Designing a minibinder against a DUF4145 domain-containing protein

The target was a DUF4145 domain-containing protein from Gammaproteobacteria.

Target sequence: MAVYFFFFYSLGSELQLKTYSVIEHALRIKANRQDLMLRQLLVLANHKNWLKDSGFRHIEEPDSENSYCASLVKTLPQLRNESAHGVPPLVWDCIGHIEKCADLVNQLFPRPRKAH

Starting binder sequence: SSELKALLERLKDAFERYNEAIENFEEYVEEIEDDDDEEEVEAARKLLRILEEIHEIFSIFIGMAEAAADD

Computed backbone of the complex, before any changes:
């Protein structure tokens, strides 16, 4: 266990930073706006209701008012900036970021079933 | 250990959900590739590349966790 702990830090840090890049680029594509910053994109996503708390499986108590999605406007840009300054993640934080990315992309680009 | 096995199960579940998201997004890229908006297509291909980079890192995490679980 402890032997692998050191190697997880560098991979985890890179992975976490890439998850913020995924979120920002996915929102830019959905908005068709390459000129907007992350906070502006999140405000727009909330206004357009592209994201729902119920679409994020890591949220145990989804709120019908989408309080988690609304909170992202402030928390995601702040977390991205803190990660860019080299704060190492815990393994569980990395897993949560991956789950968040998967659920966000699936909500922004839903696929209809091929069989009607 | 049971704690390490729980971590491995959580990692595998997250990896499966992440792969589904990649597959869905690949289909989106294919859907828009015939679009005249080359800037949009380029942006979507860039995102797909980032998603694939994360996939590579994540598979390393799973491989390391599997190796640790066998000890």
């Amino acid at each position: 266990m402890a032997v692998y702990f050191f190697f997880f830090y560098s991979l985890g840090s890179e992975l976490q930073l890439k998850t913020y890049s995924v979120i920002e680029h996915a929102l830019r594509i959905k908005a068709n706006r390459q000129d907007l910053m992350l906070r502006q994109l999140l405000v727009l996503a909330n206004h357009k209701n592209w994201l729902k708390d119920s679409g994020f499986r890591h949220i145990e108590e989804p709120d019908s008012e989408n309080s988690y999605c609304a909170s992202l406007v402030k928390t995601l840009p702040q977390l991205r900036n803190e990660s860019a300054h080299g704060v190492p993640p815990l393994v569980w934080d990395c897993i949560g970021h991956i789950e968040k990315c998967a659920d966000l992309v699936n909500q922004l680009f839903p696929r209809p079933r091929k069989a009607h | 250990s049971s704690e390490l096995k729980a971590l491995l199960e959580r990692l595998k579940d997250a990896f499966e959900r992440y792969n589904e998201a990649i597959e869905n997004f690949e289909e989106y890229v294919e859907e828009i590739e015939d679009d005249d908006d080359e800037e949009e297509v380029e942006a979507a291909r860039k995102l797909l590349r980032i998603l694939e980079e994360i996939h590579e890192i994540f598979s390393i995490f799973i491989g390391m966790a599997e190796a640790a679980a066998d000890d």

All structures and binding outcomes described here were predicted by computation, and none was measured.

The first candidate carried p.Arg10Thr/p.Arg17Gln/p.Lys46Asp/p.Ala67Arg. In the starting binder, both arginines formed salt bridges with target Glu99, and Arg17 also paired with target Asp103. Lys46 lay against target His25, and Ala67 grazed target Tyr4. The modelled interaction got weaker, so the start remained the parent sequence, the best design so far. Gln17 hydrogen-bonded to target Arg57 and Asp103, but positions 46 and 67 made no lasting contact. Losing the salt bridges to the target's acidic patch probably contributed.

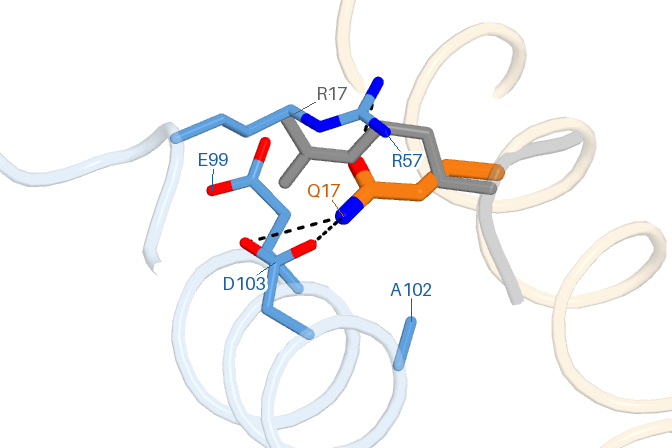
Replacement p.Arg17Gln, with the old side chain in gray, the new one in orange, and target Arg57, Glu99, Ala102 and Asp103 in blue. Here and below, any dashes link polar atoms that lie close in one sampled model; some don't hold up in repeat predictions, and the text doesn't count them.

Next came p.Arg17Lys/p.Phe25Asn/p.Glu39Arg/p.Ile57Met. Besides the Arg17 salt bridges, this involved the packing of Phe25 on target Val105 and Phe109, a faint contact of Glu39 with target Gln34, and the seat of Ile57 among target Leu11, Glu14, Leu15 and Lys18. The modelled interaction became far weaker, and the candidate was dropped. No reliable bound arrangement emerged. Putting polar asparagine on a hydrophobic patch was one plausible cause.

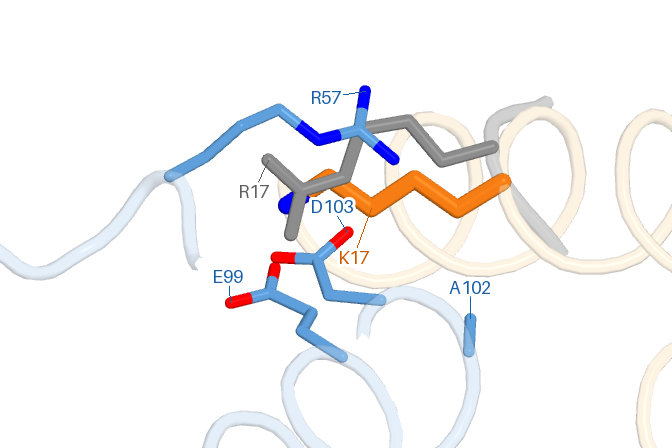
Replacement p.Arg17Lys beside target Arg57, Glu99, Ala102 and Asp103.

In p.Arg10His/p.Glu31Asn/p.Ile50Phe/p.Phe61Gly, both binder helices changed. Arg10 and Glu31 had paired with target Glu99 and Arg111, respectively. Ile50 had touched target Val22 and His25, and Phe61 had covered target Phe8, Leu11, Gly12 and Leu15. A much weaker modelled interaction left the parent sequence in place. The binder could not be positioned with confidence. Glycine may have both emptied a hydrophobic site and loosened the second helix.

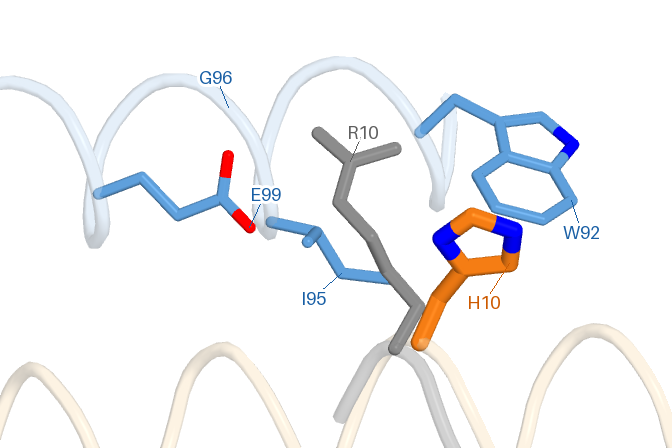
Replacement p.Arg10His near target Trp92, Ile95 and Glu99.

The pair p.Arg17Glu/p.Ile54Leu altered the arginine facing target Glu99 and Asp103 and an isoleucine resting on target Lys18 and Thr19. The modelled interaction weakened greatly, and neither replacement was kept. There was no dependable complex to inspect, but glutamate would be expected to repel the acidic patch, and leucine's different branching may also have mattered.

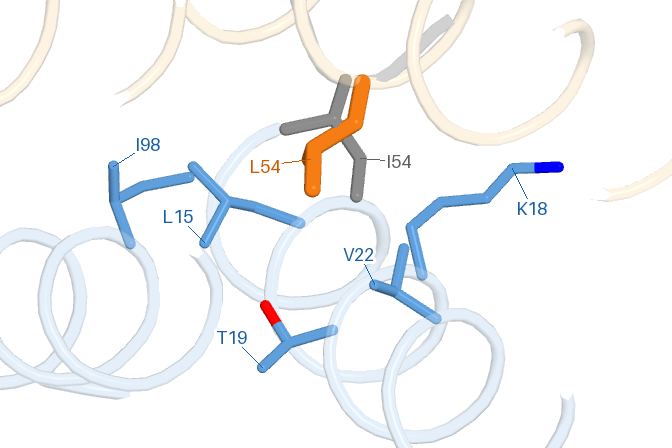
Replacement p.Ile54Leu among target Leu15, Lys18, Thr19, Val22 and Ile98.

Another candidate combined p.Ala21Glu/p.Phe25Tyr/p.Glu27Arg/p.Glu53Asp. Ala21 had sat against target Ala102 and Phe25 against target Val105 and Phe109, while Glu27 and Glu53 had formed salt bridges with target Arg111 and Lys18, respectively. It was discarded with a far weaker modelled interaction. Its placement was uncertain, so crowding at position 21 and repulsion at position 27 remained only possible explanations.

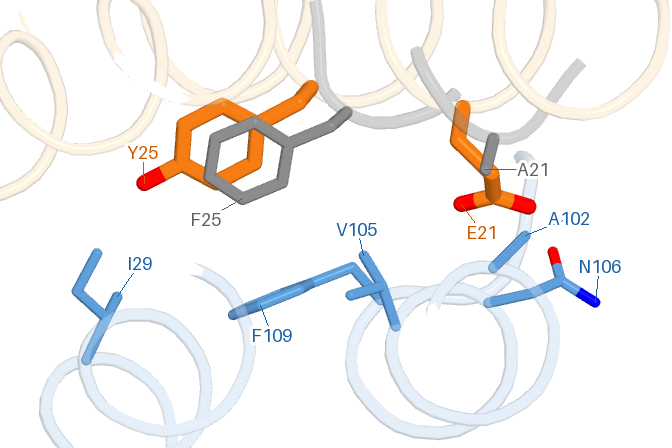
Replacements p.Ala21Glu/p.Phe25Tyr with target Ala102, Val105, Asn106 and Phe109.

With p.Phe58Thr/p.Met64Tyr, the changes fell on a phenylalanine touching target Ile98 and a methionine touching target Phe7 and Phe8. The modelled interaction stayed about the same, and the parent sequence was retained. Thr58 still reached target Ile98, and Tyr64 kept the old partners while adding target Leu11. Either both sites were tolerant or opposing effects cancelled.

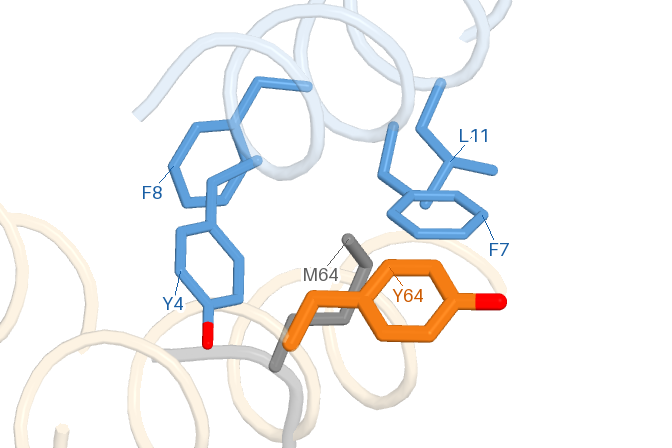
Replacement p.Met64Tyr beside target Tyr4, Phe7, Phe8 and Leu11.

The following candidate was p.Leu4Gln/p.Phe25Leu/p.Lys46Glu/p.Ile60Phe. Leu4 had lacked a stable partner, whereas Phe25 had met target Val105 and Phe109, Lys46 target His25, and Ile60 target Leu11. The modelled interaction got weaker, and the set was left behind. Although Phe60 added target Phe7, Leu25 lost its hold and Glu46 only brushed target His25. Binder Ala14, Tyr18 and Ala21 also lost packing, suggesting a less well seated first helix.

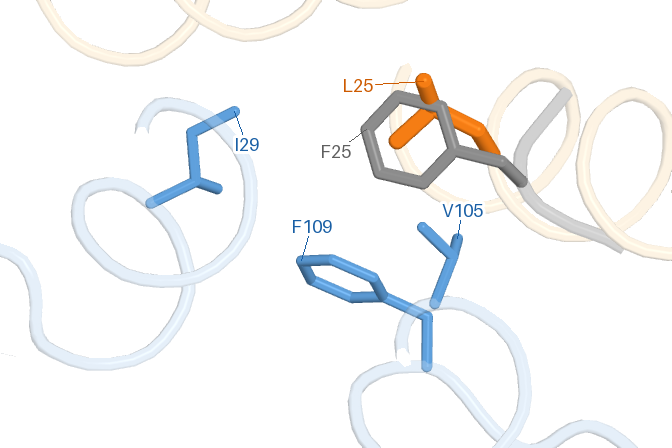
Replacement p.Phe25Leu near target Ile29, Val105 and Phe109.

The replacements p.Phe61Met/p.Ala67Glu changed the ring covering target Phe8, Leu11, Gly12 and Leu15 and the alanine grazing target Tyr4. The modelled interaction got stronger, and this became the parent sequence. Met61 kept the ring's partners except target Leu15, and Glu67 hydrogen-bonded to target Tyr4. Elsewhere, binder Glu20 gained a salt bridge to target Arg57, while binder Glu27 lost its bridge to target Arg111. Flexible hydrophobic packing, the new hydrogen bond, or both may have helped.

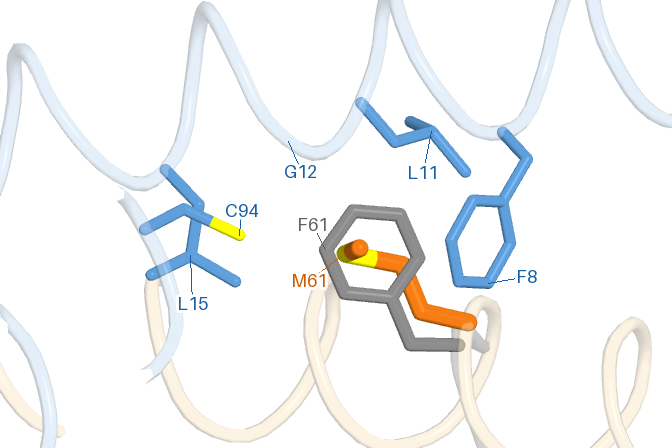
Replacement p.Phe61Met among target Phe8, Leu11, Gly12, Leu15 and Cys94.

On that background came p.Leu47Ile/p.Glu53Lys. Leu47 had nestled among target Val22, His25, Ala26 and Ile29, and Glu53 had paired with target Lys18. The result was a much weaker modelled interaction, and the pair was rejected. No trustworthy binding geometry was found. Lysine facing lysine probably turned attraction into repulsion, though isoleucine might also have fitted poorly.

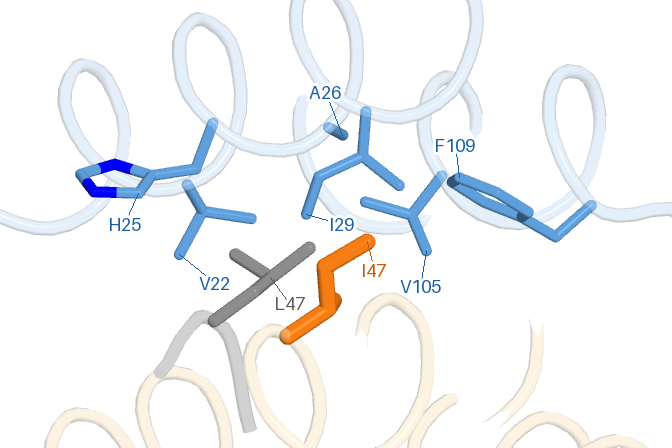
Replacement p.Leu47Ile with target Val22, His25, Ala26 and Ile29.

Candidate p.Tyr28Val/p.Glu31Tyr altered the end of the first helix, where Tyr28 had leaned on target Phe109 and Glu31 had paired with target Arg111. Little changed in the modelled interaction, so the parent sequence stood. Val28 still touched target Phe109, Tyr31 lay on target Pro112, and binder Asn24 gained a hydrogen bond to target Arg111. The lost salt bridge appeared dispensable or compensated.

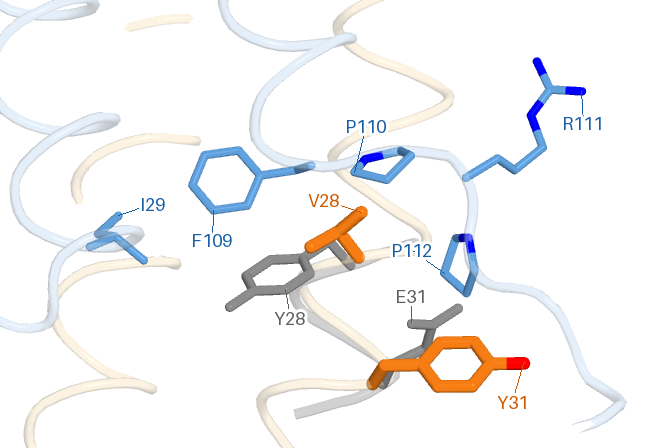
Replacements p.Tyr28Val/p.Glu31Tyr beside target Phe109, Arg111 and Pro112.

Then came p.Ala14Glu/p.Glu39Asp/p.Ile54Val/p.Glu67Lys. Ala14 had touched target Glu99, Glu39 had no regular partner, Ile54 had contacted target Leu15, Lys18 and Thr19, and Glu67 had bonded to target Tyr4. The modelled interaction became far weaker, and nothing was carried forward. Glu14 paired with target Arg57 but sat close to the like-charged target Glu99. Val54 no longer reached target Thr19, and Lys67 touched target Tyr4 without the hydrogen bond. These costs may have added up.

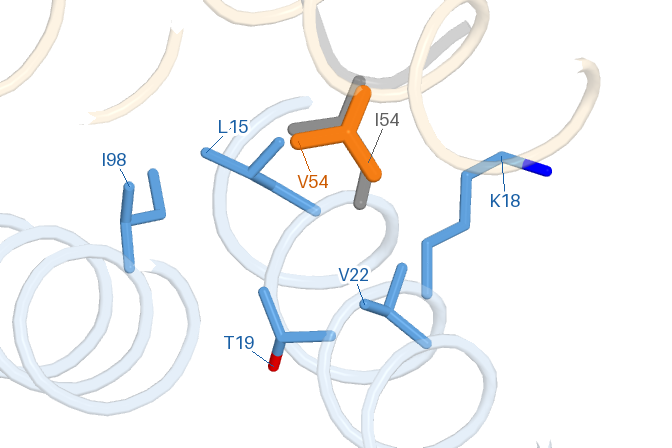
Replacement p.Ile54Val among target Leu15, Lys18, Thr19 and Val22.

The set p.Ala6Lys/p.Leu7Met/p.Arg17Trp/p.Leu51Met followed. Ala6 had made no lasting contact, Leu7 had touched target Phe8, Val91 and Trp92, and Leu51 target Val22. Arg17 had paired with target Asp103 while lying against the positive target Arg57. With a stronger modelled interaction, this candidate became the parent sequence. Trp17 spread across target Arg57, His58 and Glu99, and Met51 added target Val105. Met7 lost target Phe8, and Lys6 skimmed target Trp92. A broad ring without charge repulsion plausibly suited position 17, but its contribution was not isolated.

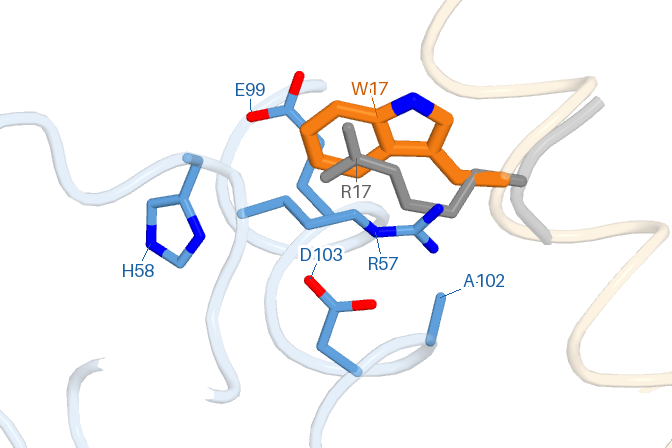
Replacement p.Arg17Trp near target Arg57, His58, Glu99 and Asp103.

In p.Leu11Ala/p.Ala65Leu, a leucine touching target Ile95 was shortened and an alanine grazing target Tyr4 was enlarged. The modelled interaction got stronger, and both replacements entered the parent sequence. Ala11 still met target Ile95, while Leu65 rested on target Phe8. Binder Ala14 gained target Ile98 and Glu99, and binder Tyr18 gained target Cys101. The first helix may have settled closer as the second added hydrophobic contact.

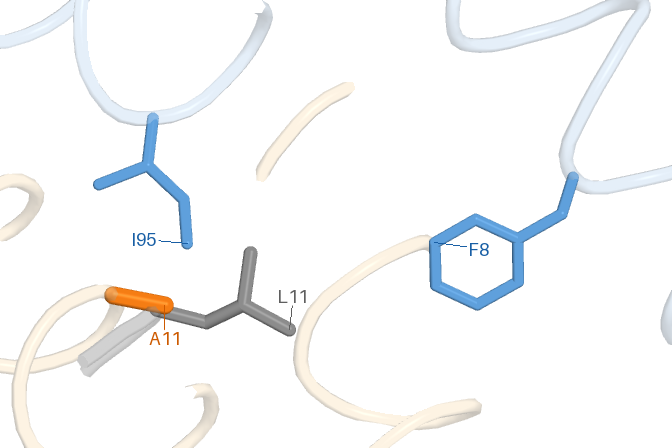
Replacement p.Leu11Ala beside target Phe8 and Ile95.

The next candidate was p.Glu3Leu/p.Glu27Gly/p.Ala43Gly/p.Leu65Lys. Glu3 had lightly touched target Trp92, as Glu27 had target Arg111 and Pro112. Ala43 had rested on target Ile29, and Leu65 on target Phe8. The modelled interaction weakened, and the candidate was set aside. Leu3 remained marginal, Gly27 lost contact, Gly43 only brushed target Ile29, and Lys65 stayed on target Phe8. The glycines may have destabilized the helices, and a charge probably suited that aromatic surface less well.

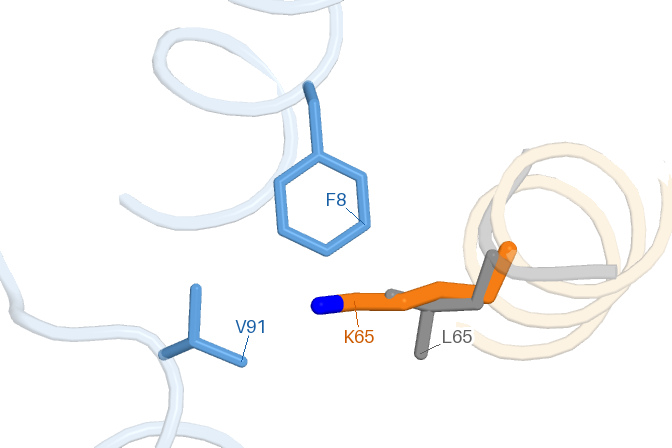
Replacement p.Leu65Lys near target Phe8 and Val91.

The pair p.Glu16Ser/p.Tyr18Phe changed a glutamate with no stable target partner and a tyrosine lying on target Ile98, Cys101 and Ala102. The modelled interaction was essentially unchanged, and the parent sequence was kept. Phe18 had the same partners, suggesting that the hydroxyl group added little.

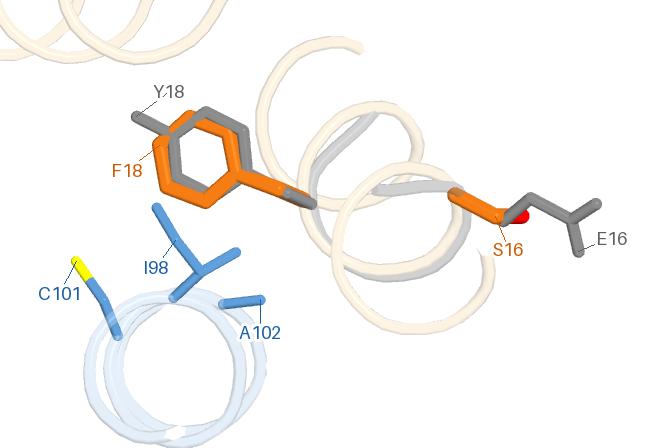
Replacements p.Glu16Ser/p.Tyr18Phe with target Ile98, Cys101 and Ala102.

In p.Tyr28Leu/p.Met64Thr, the tyrosine had touched target Phe109 and the methionine target Tyr4, Phe7 and Phe8. The modelled interaction held roughly level, so neither replacement was adopted. Leu28 kept its partner, while Thr64 lost target Phe7. Both positions again seemed to accept varied side chains.

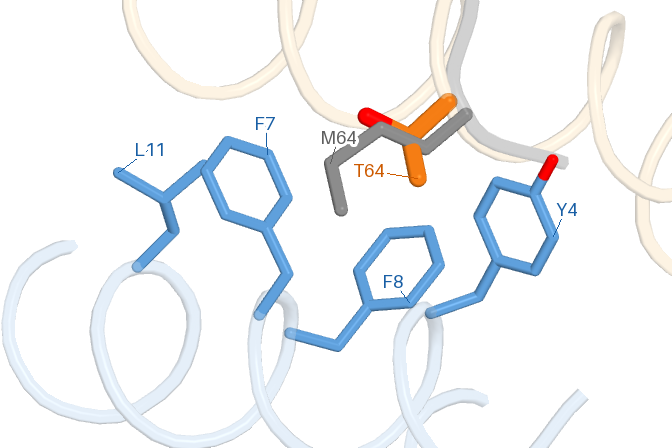
Replacement p.Met64Thr beside target Tyr4, Phe7, Phe8 and Leu11.

The best design overall carried p.Ala6Lys/p.Leu7Met/p.Leu11Ala/p.Arg17Trp/p.Leu51Met/p.Phe61Met/p.Ala65Leu/p.Ala67Glu. Its modelled interaction was far stronger than that of the start, and its interface was predicted with confidence.

Final binder sequence: SSELKKMLERAKDAFEWYNEAIENFEEYVEEIEDDDDEEEVEAARKLLRIMEEIHEIFSIMIGMLEEAADD

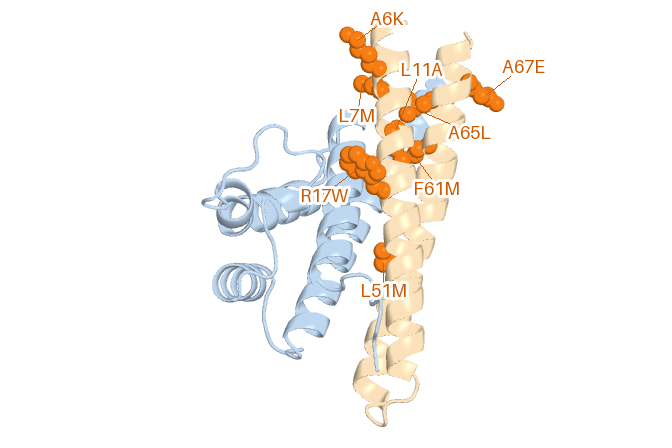
The whole final complex, with the target in pale blue, the binder in pale orange, and side chains that differ from the start as orange spheres.

The predictions favored a largely hydrophobic face across both binder helices, edged with polar contacts, although grouped replacements left each individual preference an inference. On the first helix, they favored Met7 against target Val91 and Trp92, small residues at 11, 14 and 21, tryptophan at 17, an aromatic ring at 18, and Phe25 against target Val105 and Phe109. On the second, binder Leu47, Ile50, Met51, Ile54, Ile57, Met61 and Leu65 supplied nonpolar packing along the target from Phe8 to Ile29. Around this core, binder Arg10, Glu20, Glu53 and Glu67 paired with target Glu99, Arg57, Lys18 and Tyr4, respectively.

Binder positions 28, 31, 58 and 64 appeared more permissive. The predictions argued against glycine within the helices, acidic residues facing target Glu99 and Asp103, a positive charge facing target Lys18, and charged or polar replacements at the hydrophobic sites 25 and 65. They also favored leaving binder Phe25, Glu53 and Ile54 alone, since even conservative replacements there occurred only in candidates with weaker modelled interactions.